The surface this antibody Fv covers on ribosome-binding factor A, from a Deltaproteobacteria bacterium, is the end of a helix, the mostly acidic start of the following loop, a proline and an arginine further along it, and part of a neighbouring helix. All structures and outcomes here come from computation, with nothing measured at the bench.

Target: MHRHQETPRRIRVAEHLKHQISEIVLTEVEDPRVAFVTITGVEVSADLRHAKVYFSLIGSEEARQACHRGLMRARGFIKRELAKRVRLRYMPELTFLHDHSLEHGARIEALLKSLHPQEEAAQEEPSPPKIVP

Starting Fv: VH: DVQLQESGPSLVKPSQTLSLTCSVTGDPSNLEGWSWIRKFPGNRLEYMGYVADADFEYYNPSLKSRISITRDTSKNQYYLDLNSVTTEDTATYYCANFKQSYWGQGTLVTVSA VL: DIVLTQSPATLSVTPGNSVSLSCRASQSVSRRLHWYQQKSHESPRLLIKYASTLQSGIPSRFRGRGRGTRFRLSINSVETEDFGMYFCQQSQTLPYTFGGGTKLEIK

Here is the predicted structure of the unmutated complex.
């Protein structure tokens, strides 16, 4: 008698959308700006008419903004590809949002390292994100 | 569907600039990046670089400083300029979309004195 | 640069038989490995993208498998139009690189 299993239709739809959107973005979207994006999560509204699609990209803020523009430009194409792969009463509207959770984790680790004020292991500075399709 | 066609000279002298045009016809509305690839004698393929919207491009480091890829979106044309060519730049040059599902027919460019 | 090593360099086959071509990467390319066919005097033609996804319009007798550093292209029941060069290409790390090719020829 688990409530989780009676309420998770929205969660099951969200997981299915995450998997399908991730595949479409990887294999079908023809935009260099989104070539290395990771889809990290999907949240759907209770009525299943809206979906928040969270993404992450390793790279500069400029690369992230370019990726967001690329996802927005590809939104119609992604919805058409989804319609071929999922059966839903309504195709939800998609909103793309940057996933800040990885940045928060890295910030916490940086704060912990500041208690250890040796040379900056930050010498592992990120390789310049020249854009990797 | 789209169709790509390369055009430009077939013979270029050493030290000159090789300039090629890629013309795109059909419906490219979902295609956002364009690449140049060349094939040397002996079947070796080399990825040269790409261009997308204005702030997004890449050039193979082996060609740095010598290569430029530009676009005229109003004409659906994309351009390759390769400066200071040598006989080692003799190859068949192809344009393609970013994920390389469409290719031009290729144009042989010979660099010879 | 990531080196892709294709083997064998030449593969002779009688039409109707099946073949498998190998591509090995010097470091992991995850799923970002693609297969092209090129016949004499033609441009390359994309067959398989992202290791195993068949490009639209390509016959189902072509199949790709692999991940990481080892990849294979299989052709079930080779047809006469299948003879030519086959190249793999990685798109994990710029510059993108191609293998040296496998020539598929009639026995």
């Amino acid at each position: 008698m688990h409530r989780h299993q009676e309420t998770p239709r929205r969660i099951r739809v969200a997981e299915h959308l995450k998997h399908q959107i991730s595949e479409i973005v990887l294999t079908e979207v023809e935009d260099p700006r989104v070539a290395f994006v990771t889809i990290t999560g999907v949240e759907v509204s209770a009525d299943l008419r809206h979906a928040k699609v969270y993404f992450s990209l390793i790279g500069s803020e400029e690369a992230r903004q370019a990726c967001h523009r690329g996802l927005m430009r590809a939104r119609g194409f992604i919805k058409r590809e989804l319609a071929k792969r999922v059966r839903l009463r309504y195709m939800p509207e998609l909103t793309f949002l940057h996933d800040h959770s990885l940045e928060h984790g890295a910030r916490i680790e940086a704060l912990l390292k500041s208690l250890h004020p040796q040379e900056e292991a930050a010498q592992e500075e990120p390789s310049p994100p020249k854009i990797v399709p | 569907d789209v169709q790509l066609q390369e055009s430009g000279p077939s013979l270029v002298k050493p030290s000159q600039t090789l300039s090629l045009t890629c013309s795109v016809t059909g419906d490219p509305s979902n295609l956002e990046g364009w690449s140049w690839i060349r094939k040397f004698p002996g079947n070796r393929l080399e990825y040269m670089g790409y261009v997308a919207d204005a702030d997004f491009e890449y050039y193979n480091p082996s060609l740095k400083s010598r290569i430029s890829i530009t676009r005229d979106t109003s004409k659906n044309q994309y351009y390759l300029d390769l400066n200071s060519v040598t006989t080692e730049d003799t190859a068949t040059y192809y344009c393609a979309n970013f994920k390389q599902s469409y290719w031009g027919q290729g144009t042989l460019v010979t660099v010879s004195a | 640069d990531i080196v892709l090593t294709q083997s064998p360099a030449t593969l002779s086959v009688t039409p109707g038989n099946s073949v498998s071509l190998s591509c090995r990467a010097s470091q992991s390319v995850s799923r970002r490995l693609h297969w092209y066919q090129q016949k004499s005097h033609e441009s390359p033609r994309l067959l398989i993208k992202y290791a195993s996804t068949l490009q639209s319009g390509i016959p189902s007798r072509f199949r790709g498998r692999g991940r990481g550093t080892r990849f294979r292209l299989s052709i079930n029941s080779v047809e006469t139009e299948d003879f030519g060069m086959y190249f793999c290409q990685q798109s994990q790390t710029l510059p993108y690189t191609f293998g040296g090719g496998t020539k598929l020829e009639i026995k």

Numbering is sequential along each chain. Binder residues carry VH or VL, and unprefixed residues are the target's. Each step is compared with the baseline, the best design so far.

Step 1 is VH p.Lys99Arg + VL p.Gln92Leu, which the model says weakens the interface. VH Lys99, in CDR-H3, hydrogen-bonds to the backbone of Leu26 and Val29. Arginine adds a bond to Val25 but loses the backbone bond to Glu30 and the packing against Val29, while VL position 92 only grazes Phe36 either way. The larger head group may fit less well, though neither mutation is tested alone.

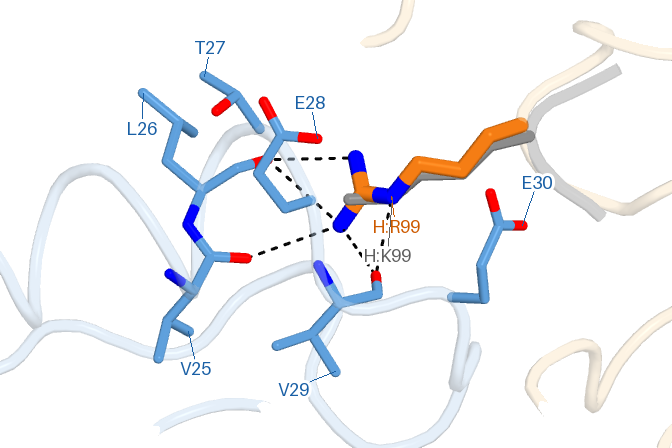
VH p.Lys99Arg beside Val25 to Glu30, with the old side chain gray, the new one orange and target residues blue. Dashes in these pictures mark polar contacts in a single prediction; the text goes by what most predictions agree on, which may be fewer bonds.

Step 2, VH p.Asp53Thr + VL p.Lys49Ile, is predicted to bind less tightly than the baseline. VH Asp53 gives up its salt bridge with Arg33. Framework residue VL Lys49 trades a salt bridge with Glu28 and a bond to the Thr27 backbone for simple packing on Thr27, and the pose shifts. Removing two complementary charges is a plausible cause.

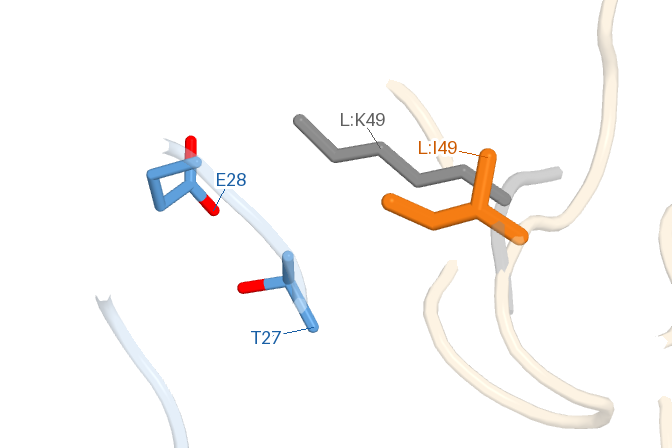
VL p.Lys49Ile with Thr27 and Glu28.

Step 3, VH p.Ala54Glu, is likely tighter in the model and becomes the baseline. The CDR-H2 alanine has no steady contact, whereas glutamate pairs with Arg33 and Arg69. VH Asp53 switches from Arg33 to Arg73, VH Gly33 gains a backbone bond to Glu30, and VL Lys49 loses its bond to Thr27. The gain could come from the new pairing or from these adjustments around it.

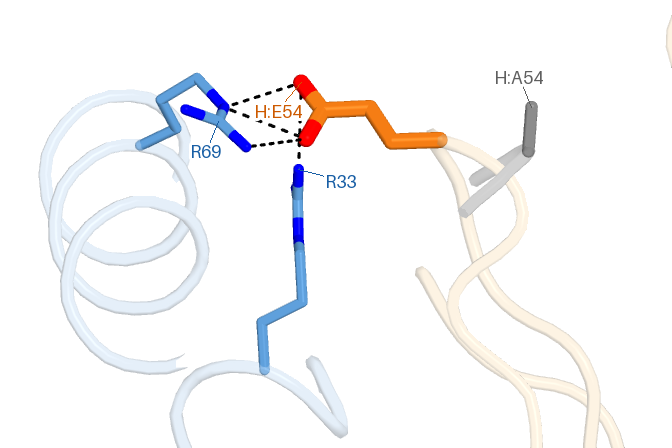
VH p.Ala54Glu with Arg33 and Arg69.

In step 4, VH p.Phe98Tyr + VL p.Tyr96Arg, predicted binding is on par with the baseline, so neither is kept. The VH ring still lies against Pro32 and Ala35, though no longer Asp31. VL Tyr96 only brushes Phe36 in the baseline, so there seems little to lose when arginine makes no lasting contact.

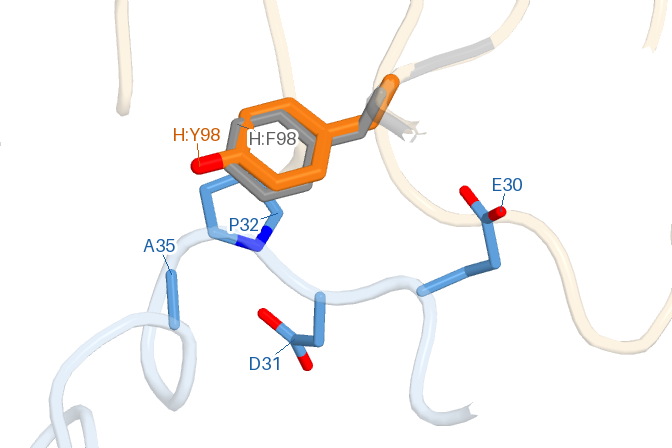
VH p.Phe98Tyr with Glu30, Asp31, Pro32 and Ala35.

Step 5 is VL p.Tyr50Asn, and the model says it greatly weakens the interface. This CDR-L2 tyrosine rests on Leu26 and Thr27 and hydrogen-bonds to the Leu26 backbone. Asparagine hardly reaches Thr27. CDR-H1 also loses contacts with Phe77 and Glu30, suggesting that the tyrosine helps seat the whole Fv.

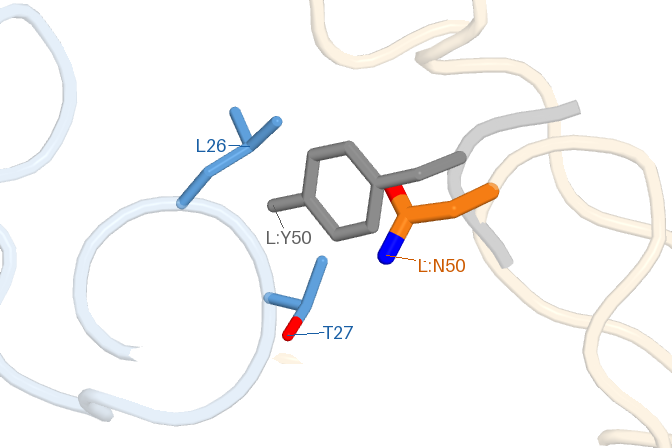
VL p.Tyr50Asn with Leu26 and Thr27.

Step 6, VH p.Tyr50Val + p.Ala52Trp + p.Asp53Gln + p.Lys99Trp, is expected to bind far less tightly. The original residues supply packing on Pro32, a salt bridge with Arg73 and the lysine's backbone bonds. The variant has no reliable modelled pose, so its contacts cannot tell us which mutation is responsible.

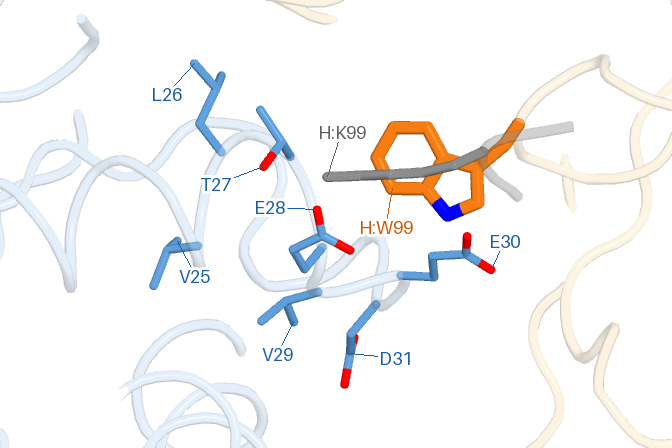
VH p.Lys99Trp beside Val25 to Asp31.

Step 7, VL p.Tyr50Trp, is likely much looser in the model. Tryptophan keeps the packing on Leu26 and Thr27 but lacks the bond to the Leu26 backbone, and the same CDR-H1 contacts disappear as with asparagine. An aromatic ring is apparently not enough: tyrosine's shape and well-placed hydroxyl seem to matter.

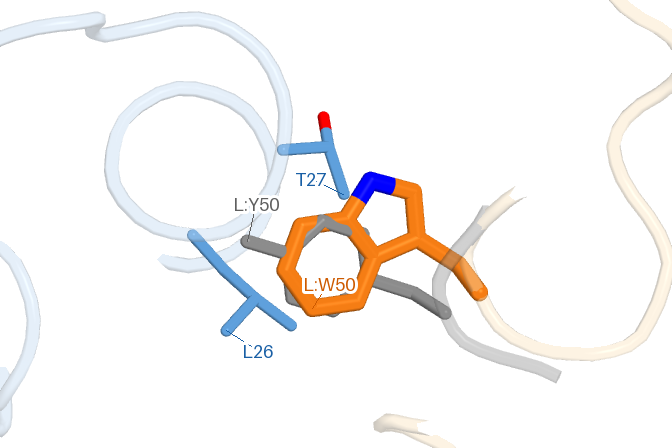
VL p.Tyr50Trp with Leu26 and Thr27.

After step 8, VH p.Lys99Gly, predicted binding is far worse. The bonds to Leu26, Val29 and Glu30 vanish, and a new salt bridge from VL Lys49 to Glu30 does not compensate. Backbone carbonyls exposed at the end of a helix are good partners for a lysine's ammonium group, which probably explains the cost of removing it.

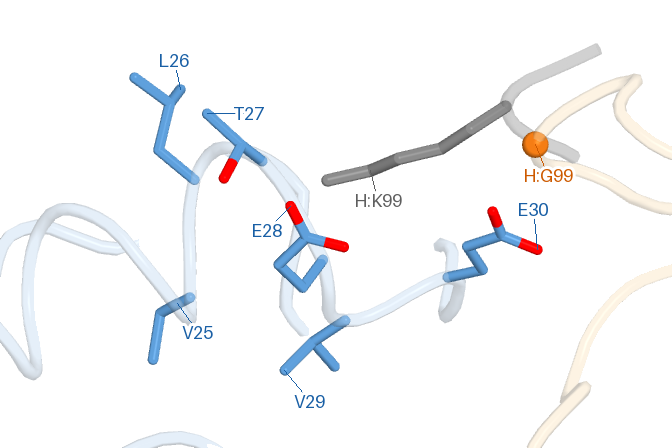
VH p.Lys99Gly beside Val25 to Glu30.

Step 9 combines VH p.Leu31Ala + p.Gly33Tyr + p.Asn97Asp with VL p.Tyr50Glu, and the model says this weakens the interface severely. All three original VH residues contact Glu30, and VL Tyr50 is replaced again. No trustworthy pose emerges. Crowding by the new tyrosine, repulsion between the new aspartate and Glu30, and loss of the VL ring are all possible causes.

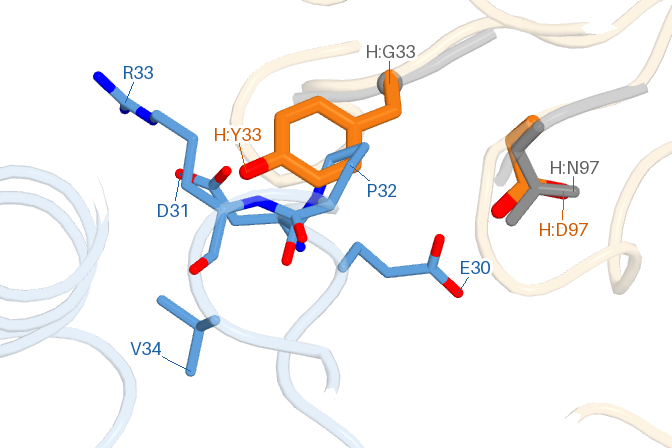
VH p.Gly33Tyr + p.Asn97Asp laid onto the baseline pose, beside Glu30 to Val34.

Step 10, VH p.Leu31Trp, is predicted to bind about as tightly as the baseline and is not kept. Both side chains lean on Glu30, although the pose shifts and VH Gly33 loses its backbone bond. This CDR-H1 position seems to accept bulk without profiting from it.

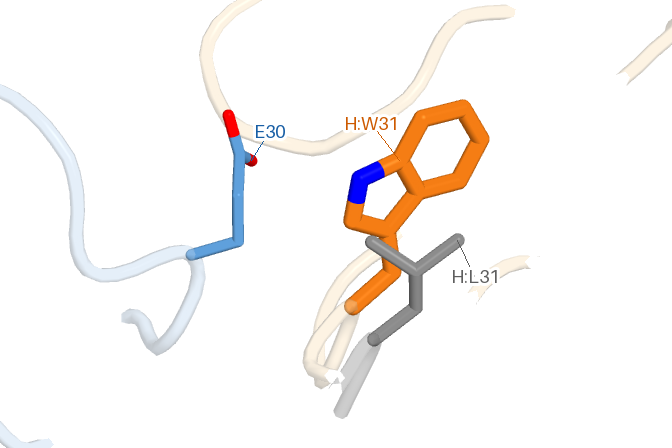
VH p.Leu31Trp with Glu30.

Step 11, VH p.Glu32Pro + p.Phe98Tyr, is likely tighter in the model, and both are carried forward. VH Glu32 has a salt bridge with Arg73 and a backbone bond to Glu30, but sits near the like-charged Asp31. Proline gives up both bonds and packs against all three residues, while the tyrosine covers Pro32 and Ala35. Less repulsion and a stiffer CDR-H1 may help, but the tyrosine's partner in step 4 was different, so the credit cannot be divided.

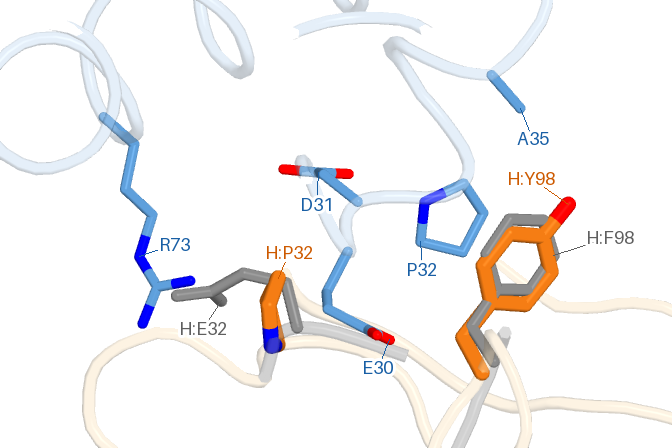
VH p.Glu32Pro + p.Phe98Tyr with Glu30, Asp31, Pro32, Ala35 and Arg73.

With step 12, VH p.Tyr98Ala + VL p.Ser91Thr, predicted binding is worse than the baseline's. Alanine still touches Pro32 but no longer Ala35, and neighbouring VH Lys99 loses its packing on Val29. VL position 91 skims Phe36 before and after, so the missing ring is the likelier explanation.

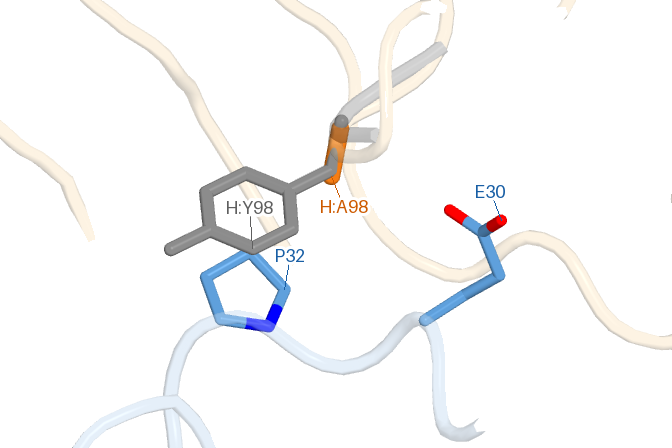
VH p.Tyr98Ala with Glu30 and Pro32, the old binder laid onto the new pose.

Step 13 is VH p.Glu54Arg + p.Phe56Thr, which the model says leaves the interface about as strong, so the baseline stays. Salt bridges give way to a positive charge near Arg33, Arg69 and Arg73, and threonine loses most of the ring's packing on Pro32 and Arg33. The contacts do not explain this tolerance, which cautions against crediting step 3 to charge alone.

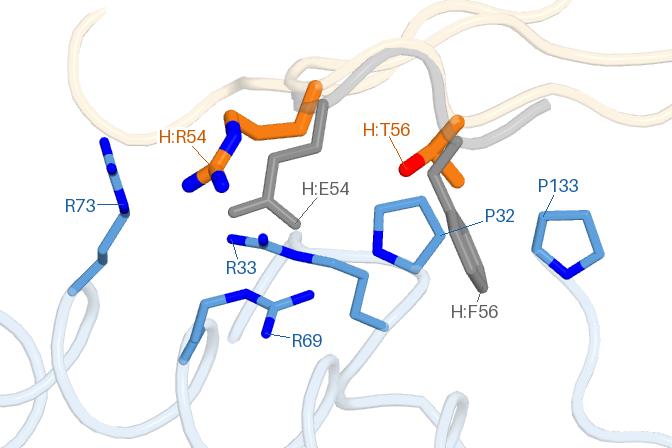
VH p.Glu54Arg + p.Phe56Thr with Pro32, Arg33, Arg69, Arg73 and Pro133.

Step 14 joins VH p.Asn30Tyr + p.Gly33Ala + p.Ala52His with VL p.Thr53Ile, and is predicted to bind more tightly, so all four are kept. VH Tyr30 lies against Phe77, as the asparagine did, and VH His52 exchanges packing on Pro32 for a hydrogen bond to Asp31. VH Ala33 and VL Ile53 turn glancing touches into packing on Pro32 and Thr27, respectively. VH Glu54 also swaps Arg69 for Arg73. A closer fit at several spots may add up, but no mutation is isolated.

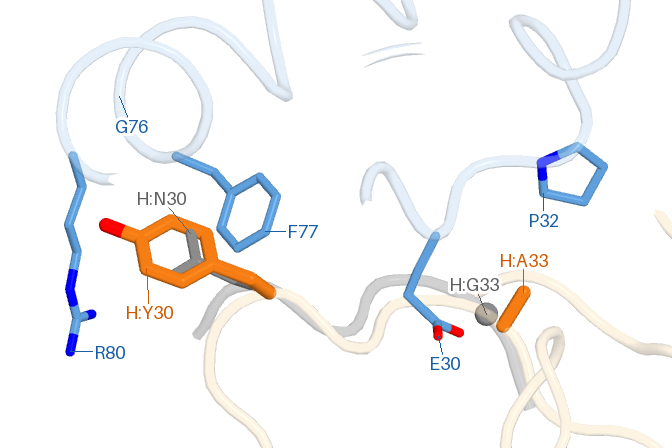
VH p.Asn30Tyr + p.Gly33Ala with Glu30, Pro32, Gly76, Phe77 and Arg80.

The best design carries the mutations from steps 3, 11 and 14. It has a confidently modelled interface and is predicted to bind far better than the start.

Final Fv: VH: DVQLQESGPSLVKPSQTLSLTCSVTGDPSYLPAWSWIRKFPGNRLEYMGYVHDEDFEYYNPSLKSRISITRDTSKNQYYLDLNSVTTEDTATYYCANYKQSYWGQGTLVTVSA VL: DIVLTQSPATLSVTPGNSVSLSCRASQSVSRRLHWYQQKSHESPRLLIKYASILQSGIPSRFRGRGRGTRFRLSINSVETEDFGMYFCQQSQTLPYTFGGGTKLEIK

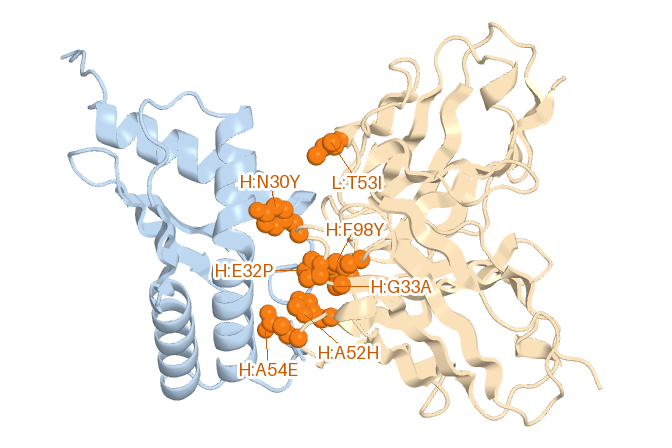
The final complex, with the target pale blue, the binder pale orange and side chains that differ from the start as orange spheres.

For this target, the predictions favor a binder anchored on the stretch from Leu26 to Pro32. The clearest needs are lysine at VH 99 and tyrosine at VL 50, both hydrogen-bonding to the target's backbone. Less firmly, they favor an aromatic ring at VH 98 over Pro32, asparagine at VH 97 for Glu30, lysine at VL 49 for Glu28, and aspartate at VH 53 facing the arginines.

Around that core, they favor proline at VH 32 with tyrosine at VH 98, and the group of VH Tyr30, VH Ala33, VH His52 and VL Ile53. Glutamate improves on alanine at VH 54, although that edge and VH 31 appear tolerant. Avoid replacing either anchor, even with a similar side chain, and be wary of removing paired charges or making several drastic changes around Glu30 and Pro32 at once.